# Fitting a nanobody to the strands of an SRPBCC protein

A phenylalanine stands out from a strand of the target, an SRPBCC domain-containing protein from Galactobacter valiniphilus, and the starting nanobody gathers aromatic and aliphatic side chains around its ring. All structures and binding changes described here are computed by a model, not measured.

Target sequence: MVSTATCPDQITLSVTLSSTPERVWHALTTGRARWWSNMRFEPHAGAVLHETWVDHAGVTHESSGTVTLADPDRRLGFDWIDDGWEAPLTVEFVLTPATHGTQLFLVESGFSALADGARLHGEHRDGWMEHLGRLERAAAAAA

Starting nanobody: DVQLVESGGGLVQPGGSLRLSCAASESISGFNFMAWYRQGPGEQRELVAVISSIGFTYYADSVKGRFTISRDNAKNMVYLLMSNLRPEDTAVYYCNRVNEEPWGQGTQVTVSS

The two are predicted to dock like this:
Amino acid sequence: MVSTATCPDQITLSVTLSSTPERVWHALTTGRARWWSNMRFEPHAGAVLHETWVDHAGVTHESSGTVTLADPDRRLGFDWIDDGWEAPLTVEFVLTPATHGTQLFLVESGFSALADGARLHGEHRDGWMEHLGRLERAAAAAA
Amino acid sequence: DVQLVESGGGLVQPGGSLRLSCAASESISGFNFMAWYRQGPGEQRELVAVISSIGFTYYADSVKGRFTISRDNAKNMVYLLMSNLRPEDTAVYYCNRVNEEPWGQGTQVTVSS
Repeated sequence: MVSTATCPDQITLSVTLSSTPERVWHALTTGRARWWSNMRFEPHAGAVLHETWVDHAGVTHESSGTVTLADPDRRLGFDWIDDGWEAPLTVEFVLTPATHGTQLFLVESGFSALADGARLHGEHRDGWMEHLGRLERAAAAAA
Repeated sequence: DVQLVESGGGLVQPGGSLRLSCAASESISGFNFMAWYRQGPGEQRELVAVISSIGFTYYADSVKGRFTISRDNAKNMVYLLMSNLRPEDTAVYYCNRVNEEPWGQGTQVTVSS
């Protein structure tokens, strides 16, 4: 039973993208401003990550973190923490060539250490689905 | 550097089954994604199946419903159960973290009558 191993600690997603791993990597890194403009980091391990966003009530939130891994065209990892989280969450994107483009895998972990982890898990899953759609369009447009 | 050793390949008739094994030299429990790839004669290496640390699986369209990936973190093993094999499944099969180097020797699967 697959769902018995479903823990609120992790989000795992996979999408098929029509663009090459190189174009997807570009969209995730140097081309990110076109689709995720409020997220800023240089794509190398140790780089500081900073994101600002505004919620439905107009309140500004800030996230900060560190890029933990940047292997061009293959994988990007970072930790991040928002105000109010008890611990950071970890994120990893993994890219691999597929028949007509790229298969992208995404994992975000650490929700079980957060008091509000179940709610955040749902919100982040919805957010990642939206972001991955924007990533796909951005990578395709650069073609 | 994690060493990954593939085994279990062989010659099988169409419609047959094989179980491939992948033994890791180090713990795989912390690896988010493990995968099987394959490379046929004159072809590029292609993704076959992926399994996450918590049991999420992905399969290429060409093998869906016929192949099953699994992992045993306690034994540092990854498996690929292949059923209803076809001649086009003939390839060297490799186990690794998704899109990571280096690649091992692989294990040859040949599907022929």

Numbering runs sequentially along each chain, without an antibody scheme. The phenylalanine is target F105, which forms a nonpolar patch with V94 and V107. The binder's CDR1, CDR2 and framework cover much of this surface, while CDR3 reaches target R74 and R75. Each trial makes one or more swaps in the current lead, the best binder design so far.

## CDR2 and the aromatic contacts

With I54V, the binder is predicted to rank above the starting design. Both side chains at this CDR2 position rest against target Q10, so the contacts do not explain why the smaller one helps. The variant becomes the current lead.

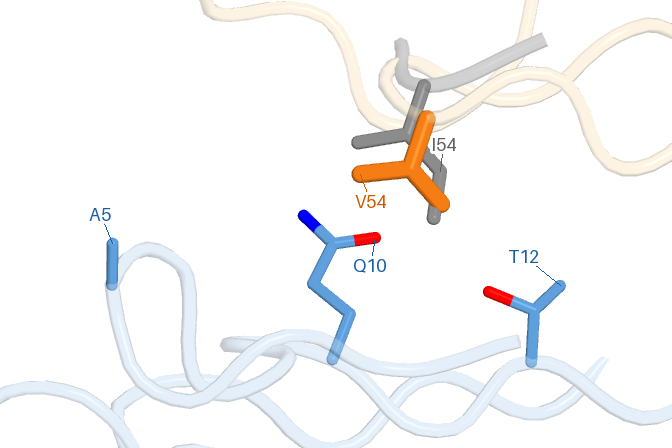
I54V near target A5, Q10 and T12, with the old side chain gray, the new one orange and target residues blue. Dashes in these pictures mark polar contacts in a single prediction; the discussion ignores those that don't recur across predictions.

F33I + Y58R + R97S brings a large loss of predicted affinity. In the current lead, F33 of CDR1 covers the nonpolar patch, Y58 of CDR2 lies against target Q103 and F105, and R97 of CDR3 has a backbone hydrogen bond with target R75. The variant cannot be placed reliably, and no single swap can take the blame.

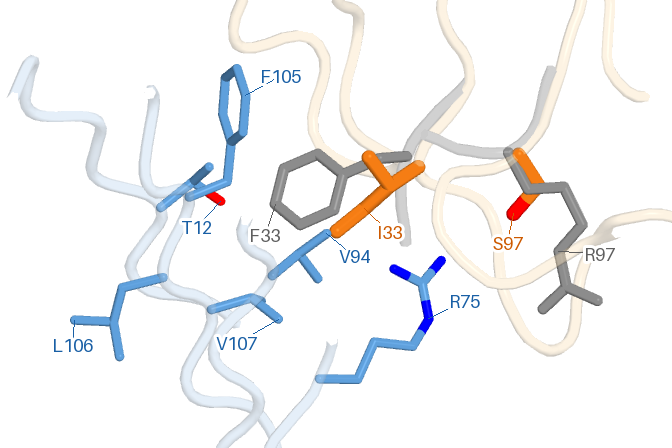
F33I + R97S laid onto the earlier design's pose, near target R75, V94, F105 and V107.

The F56Q form is predicted to grip the target far less tightly. The CDR2 ring spans target T12, S14 and F105, and with glutamine no dependable binding arrangement emerges. A flexible, polar amide is probably a poor substitute for that flat surface.

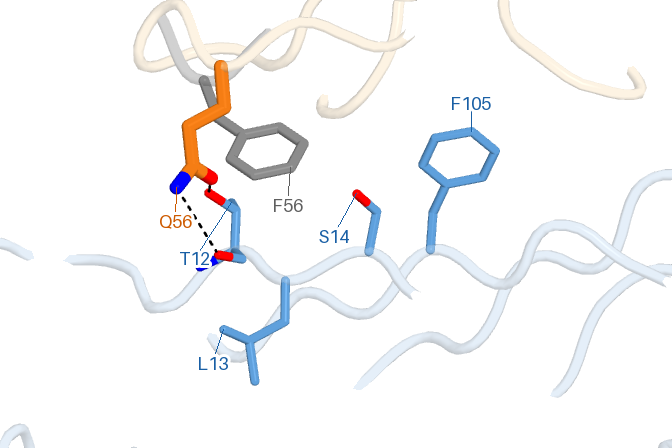
F56Q beside target T12, S14 and F105.

If Y58N is made, binding is expected to be much poorer. Tyrosine hydrogen-bonds to target Q103 and presses against both Q103 and F105. The variant's position on the target is uncertain, but asparagine is plausibly too short and polar to fill this space.

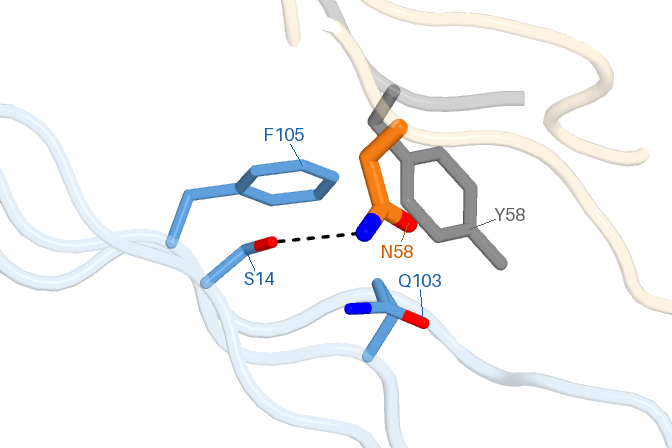
Y58N beside target S14, Q103 and F105.

## CDR3 and the neighboring CDR1

Introducing N99V should make modelled binding far weaker. In CDR3, asparagine hydrogen-bonds to the backbone of target L95 and touches T96. Valine meets target R74 and T96 and has a backbone hydrogen bond with R74, but its side chain cannot bond to L95. Binder V98 also loses its backbone bond with target R75, suggesting that the loop shifts.

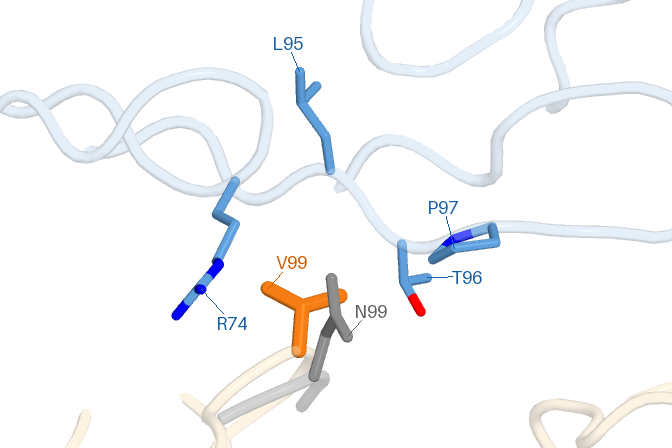
N99V among target R74, L95, T96 and P97.

Following F33V, the predicted complex is much less stable. Phenylalanine reaches target T12, V94, F105 and V107, whereas the valine variant has no trustworthy placement. Valine is also hydrophobic, so the missing property is probably size or shape.

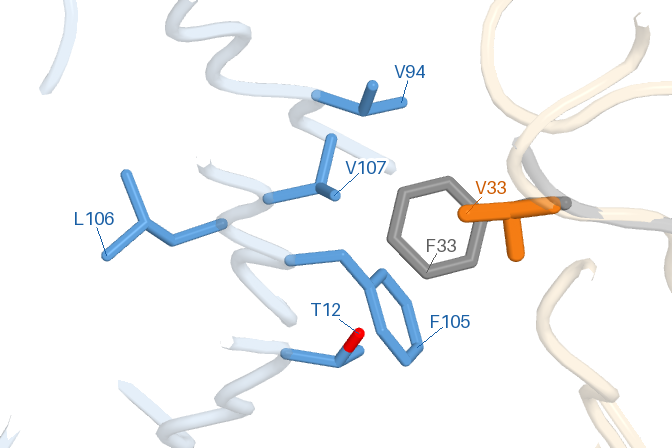
F33V laid onto the earlier design's pose, near target T12, V94, F105 and V107.

With N32V + R97E + N99Q, predicted binding falls far below that of the current lead. These swaps remove the CDR1 amide that bonds to target E92, reverse a charge near target R75 and lengthen the side chain that bonds to target L95. The modelled complex is too uncertain to show which matters.

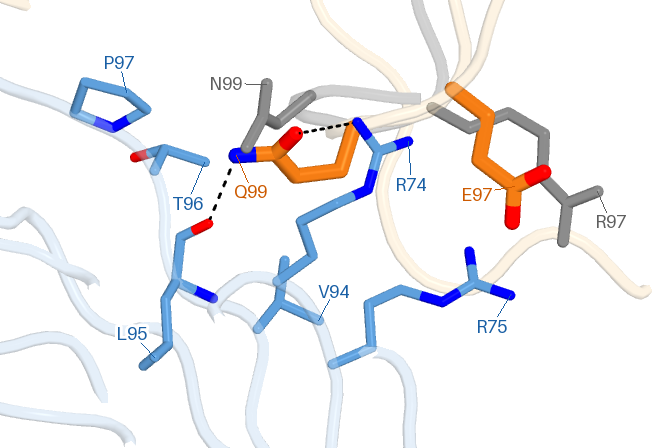
R97E + N99Q near target R74, R75, L95 and T96.

V54T + V98Y + N99Y gives a steep drop in predicted affinity. Binder T54 only grazes target Q10. Y98 lies against target R75 and V94 without valine's backbone bond to R75 or its contact with T96, and Y99 leaves target L95 and T96 for P97. Despite some new packing elsewhere, binder E100 loses its salt bridge with target R75. The rings may crowd CDR3, though the swaps cannot be judged separately.

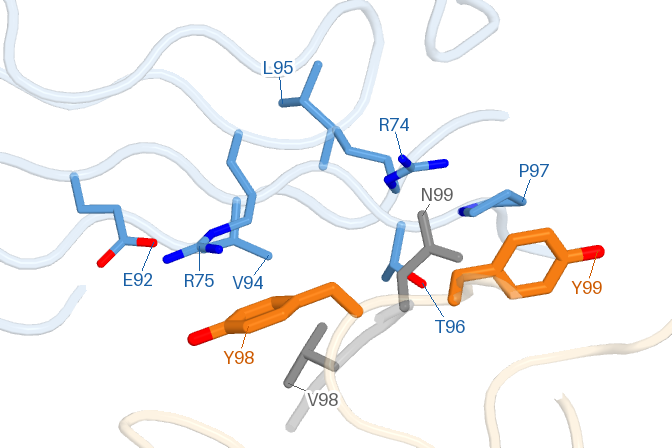
V98Y + N99Y near target R75, V94, T96 and P97.

The N99W form is expected to hold the target much more loosely. Tryptophan keeps a hydrogen bond to the backbone of target L95 and leans on R74 and P97. However, binder Y37 loses its bond to target T96, and binder V98 loses its bond to R75 and its contact with T96. As with valine, the cost may lie in disturbing the neighbors.

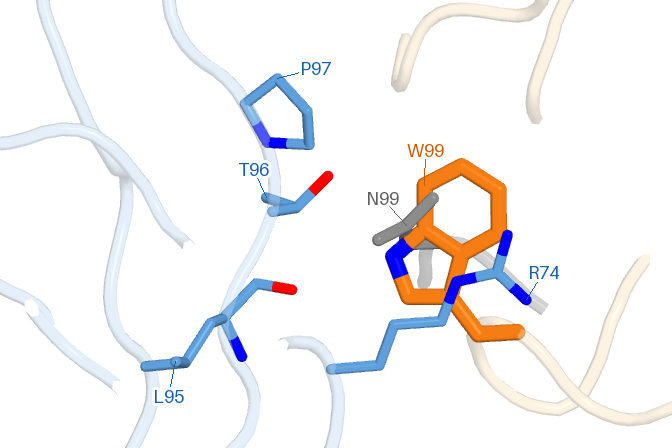
N99W among target R74, L95, T96 and P97.

## The arginine pair and the CDR2 face

If E101D is made, predicted binding improves. In the current lead this CDR3 glutamate only brushes target R74, although the two formed a salt bridge in the starting model. Aspartate makes that bridge, perhaps because its shorter chain positions the charge better. E101D joins I54V in the current lead.

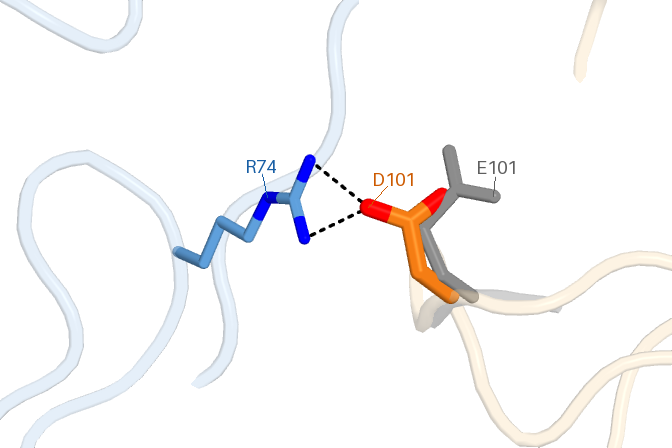
E101D beside target R74.

Adding Y58T is expected to weaken binding greatly. Threonine loses the hydrogen bond and packing with target Q103 and scarcely reaches S14 and F105. Binder F56 also parts from target F105, suggesting that one CDR2 ring helps to seat the other.

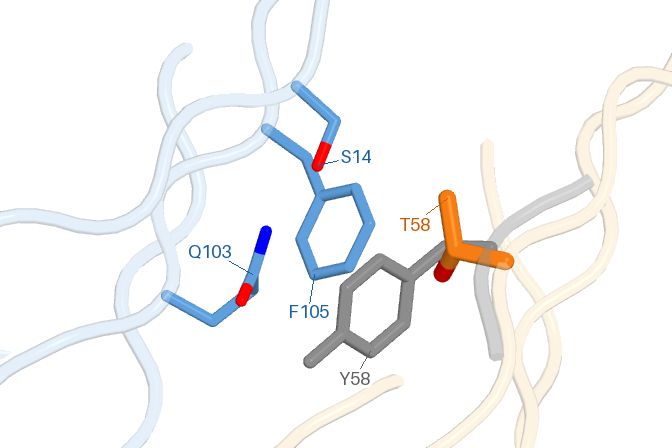
Y58T beside target S14, Q103 and F105.

Following Y58F, the computed complex is about equally stable. Phenylalanine gives up the hydrogen bond to target Q103 but still lies against Q103 and F105. Set beside the asparagine and threonine trials, this implies that the ring matters much more than its hydroxyl. The current lead is unchanged.

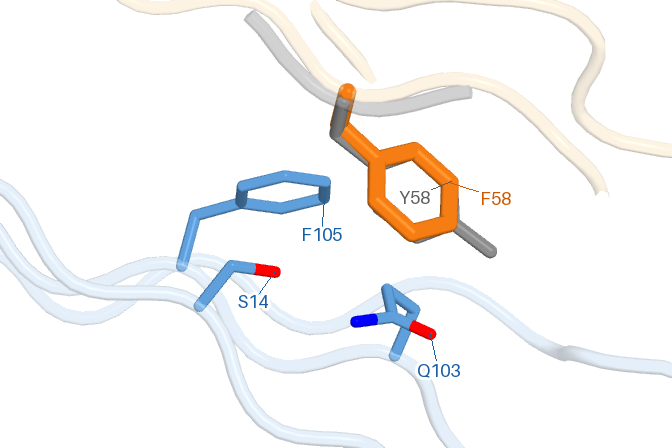
Y58F beside target S14, Q103 and F105.

With E100D, predicted binding ranks alongside that of the current lead, which stays in place. Either acid at this CDR3 position forms a salt bridge with target R75. Aspartate adds packing against R75 but sits near the negative charge of target D71, and these effects may cancel.

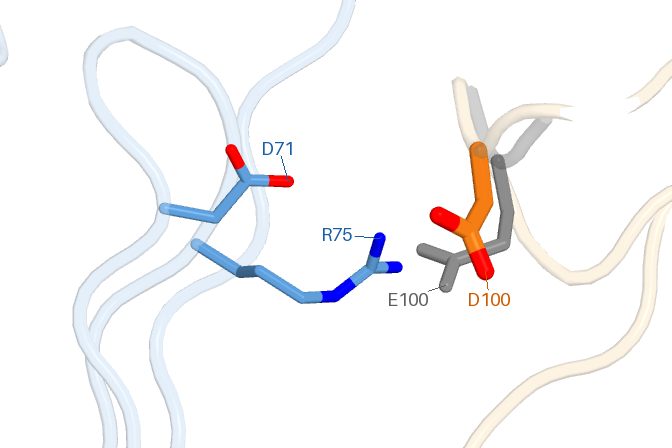
E100D near target D71 and R75.

S52D + Y58F + E100D yields a gain in predicted affinity. In CDR2, S52 hardly meets target T12, whereas D52 rests against it and hydrogen-bonds to target Q10 and T12. Binder F58 and D100 behave as they did singly, and F56 loses contact with target S14. Since Y58F and E100D were each neutral, S52D is the likeliest source of the gain, though it is not tested alone. All three swaps enter the current lead.

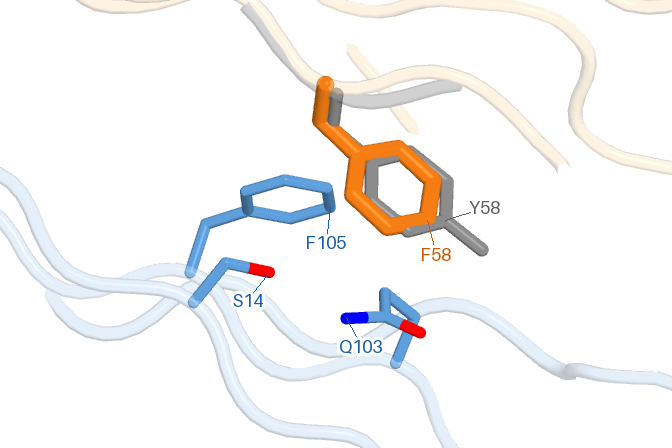
Y58F near target S14, Q103 and F105.

## CDR1 over the nonpolar patch

The N32W form has a far weaker predicted grip. Asparagine hydrogen-bonds to target E92 and touches V107. Tryptophan spreads across target Q10, V107 and S109 but loses the E92 bond, for which broader contact apparently cannot compensate.

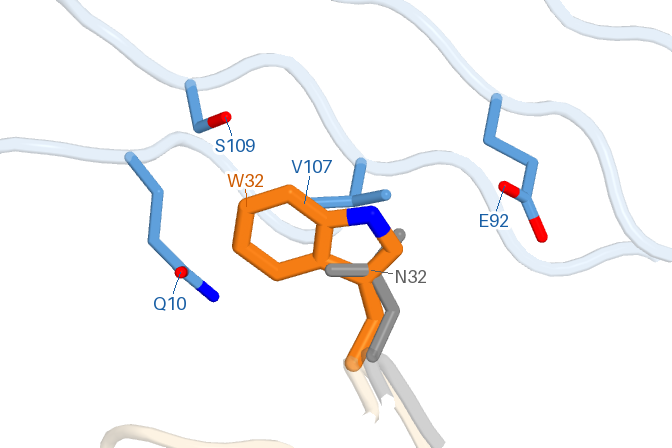
N32W among target Q10, E92, V107 and S109.

If F33I is made alone, binding is expected to be much poorer. Isoleucine still touches target V107 but no longer reaches T12, V94 or F105. Binder N32 and Y37 lose their bonds to target E92 and T96, and binder L47 moves from target Q103 to T96. The ring thus seems to set how the whole nanobody sits.

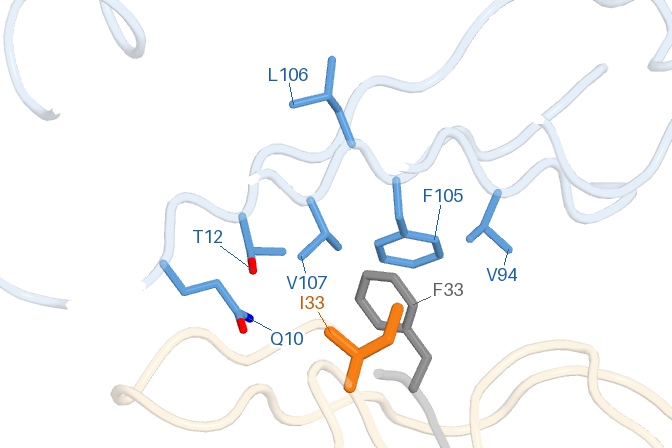
F33I near target T12, V94, F105 and V107.

Adding F33V + D52E + S53F should leave modelled binding far weaker. The swaps remove the CDR1 ring and alter D52 and S53, both hydrogen-bonded to target Q10, and no reliable complex results. F33V was very costly alone, so this trial says little about the other two.

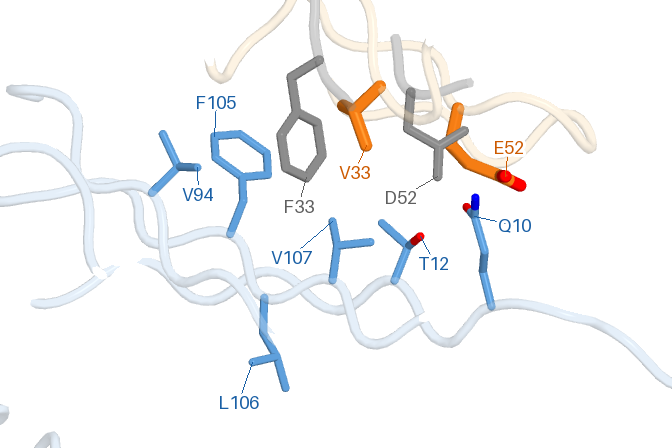
F33V + D52E near target Q10, T12, V94 and F105.

Following N32V, the predicted complex is less stable. Valine preserves the contact with target V107 but cannot hydrogen-bond to E92. The penalty is milder than with tryptophan, and both results point to the value of that bond.

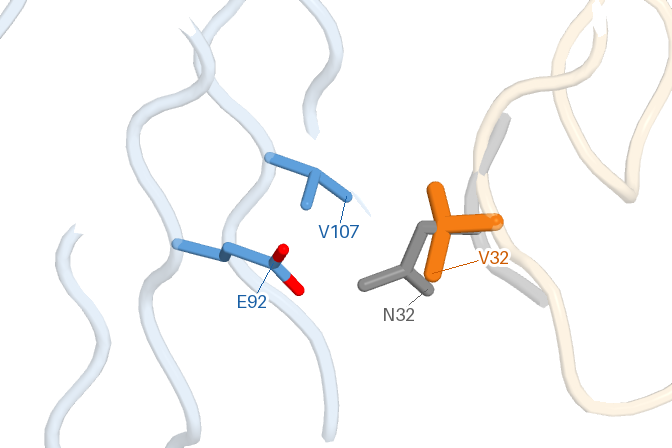
N32V beside target E92 and V107.

## The whole interface

The best design carries S52D + I54V + Y58F + E100D + E101D. Its interface is modelled with confidence, and it is predicted to bind far better than the starting nanobody.

Final nanobody: DVQLVESGGGLVQPGGSLRLSCAASESISGFNFMAWYRQGPGEQRELVAVIDSVGFTFYADSVKGRFTISRDNAKNMVYLLMSNLRPEDTAVYYCNRVNDDPWGQGTQVTVSS

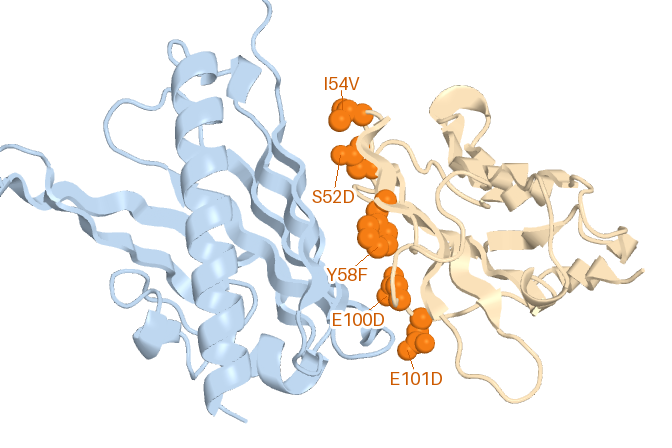
The final complex, with the target pale blue, the binder pale orange and side chains that differ from the start as orange spheres.

The predictions favor aromatic rings at binder positions 33, 56 and 58 around target F105, with either phenylalanine or tyrosine at 58. Binder L47 and V50 add to this packing and Y37 bonds to target T96, though none of these is varied. Asparagine is preferred at binder 32, facing target E92, and at 99, facing the backbone of target L95.

At the edges, the predictions favor compact side chains: valine at binder 54, probably aspartate at 52 for target Q10 and T12, aspartate at 101 for target R74, and either acid at 100 for target R75. They argue against replacing the rings with smaller or polar side chains, and against putting bulky or hydrophobic residues in place of the asparagines, even when these offer new contacts.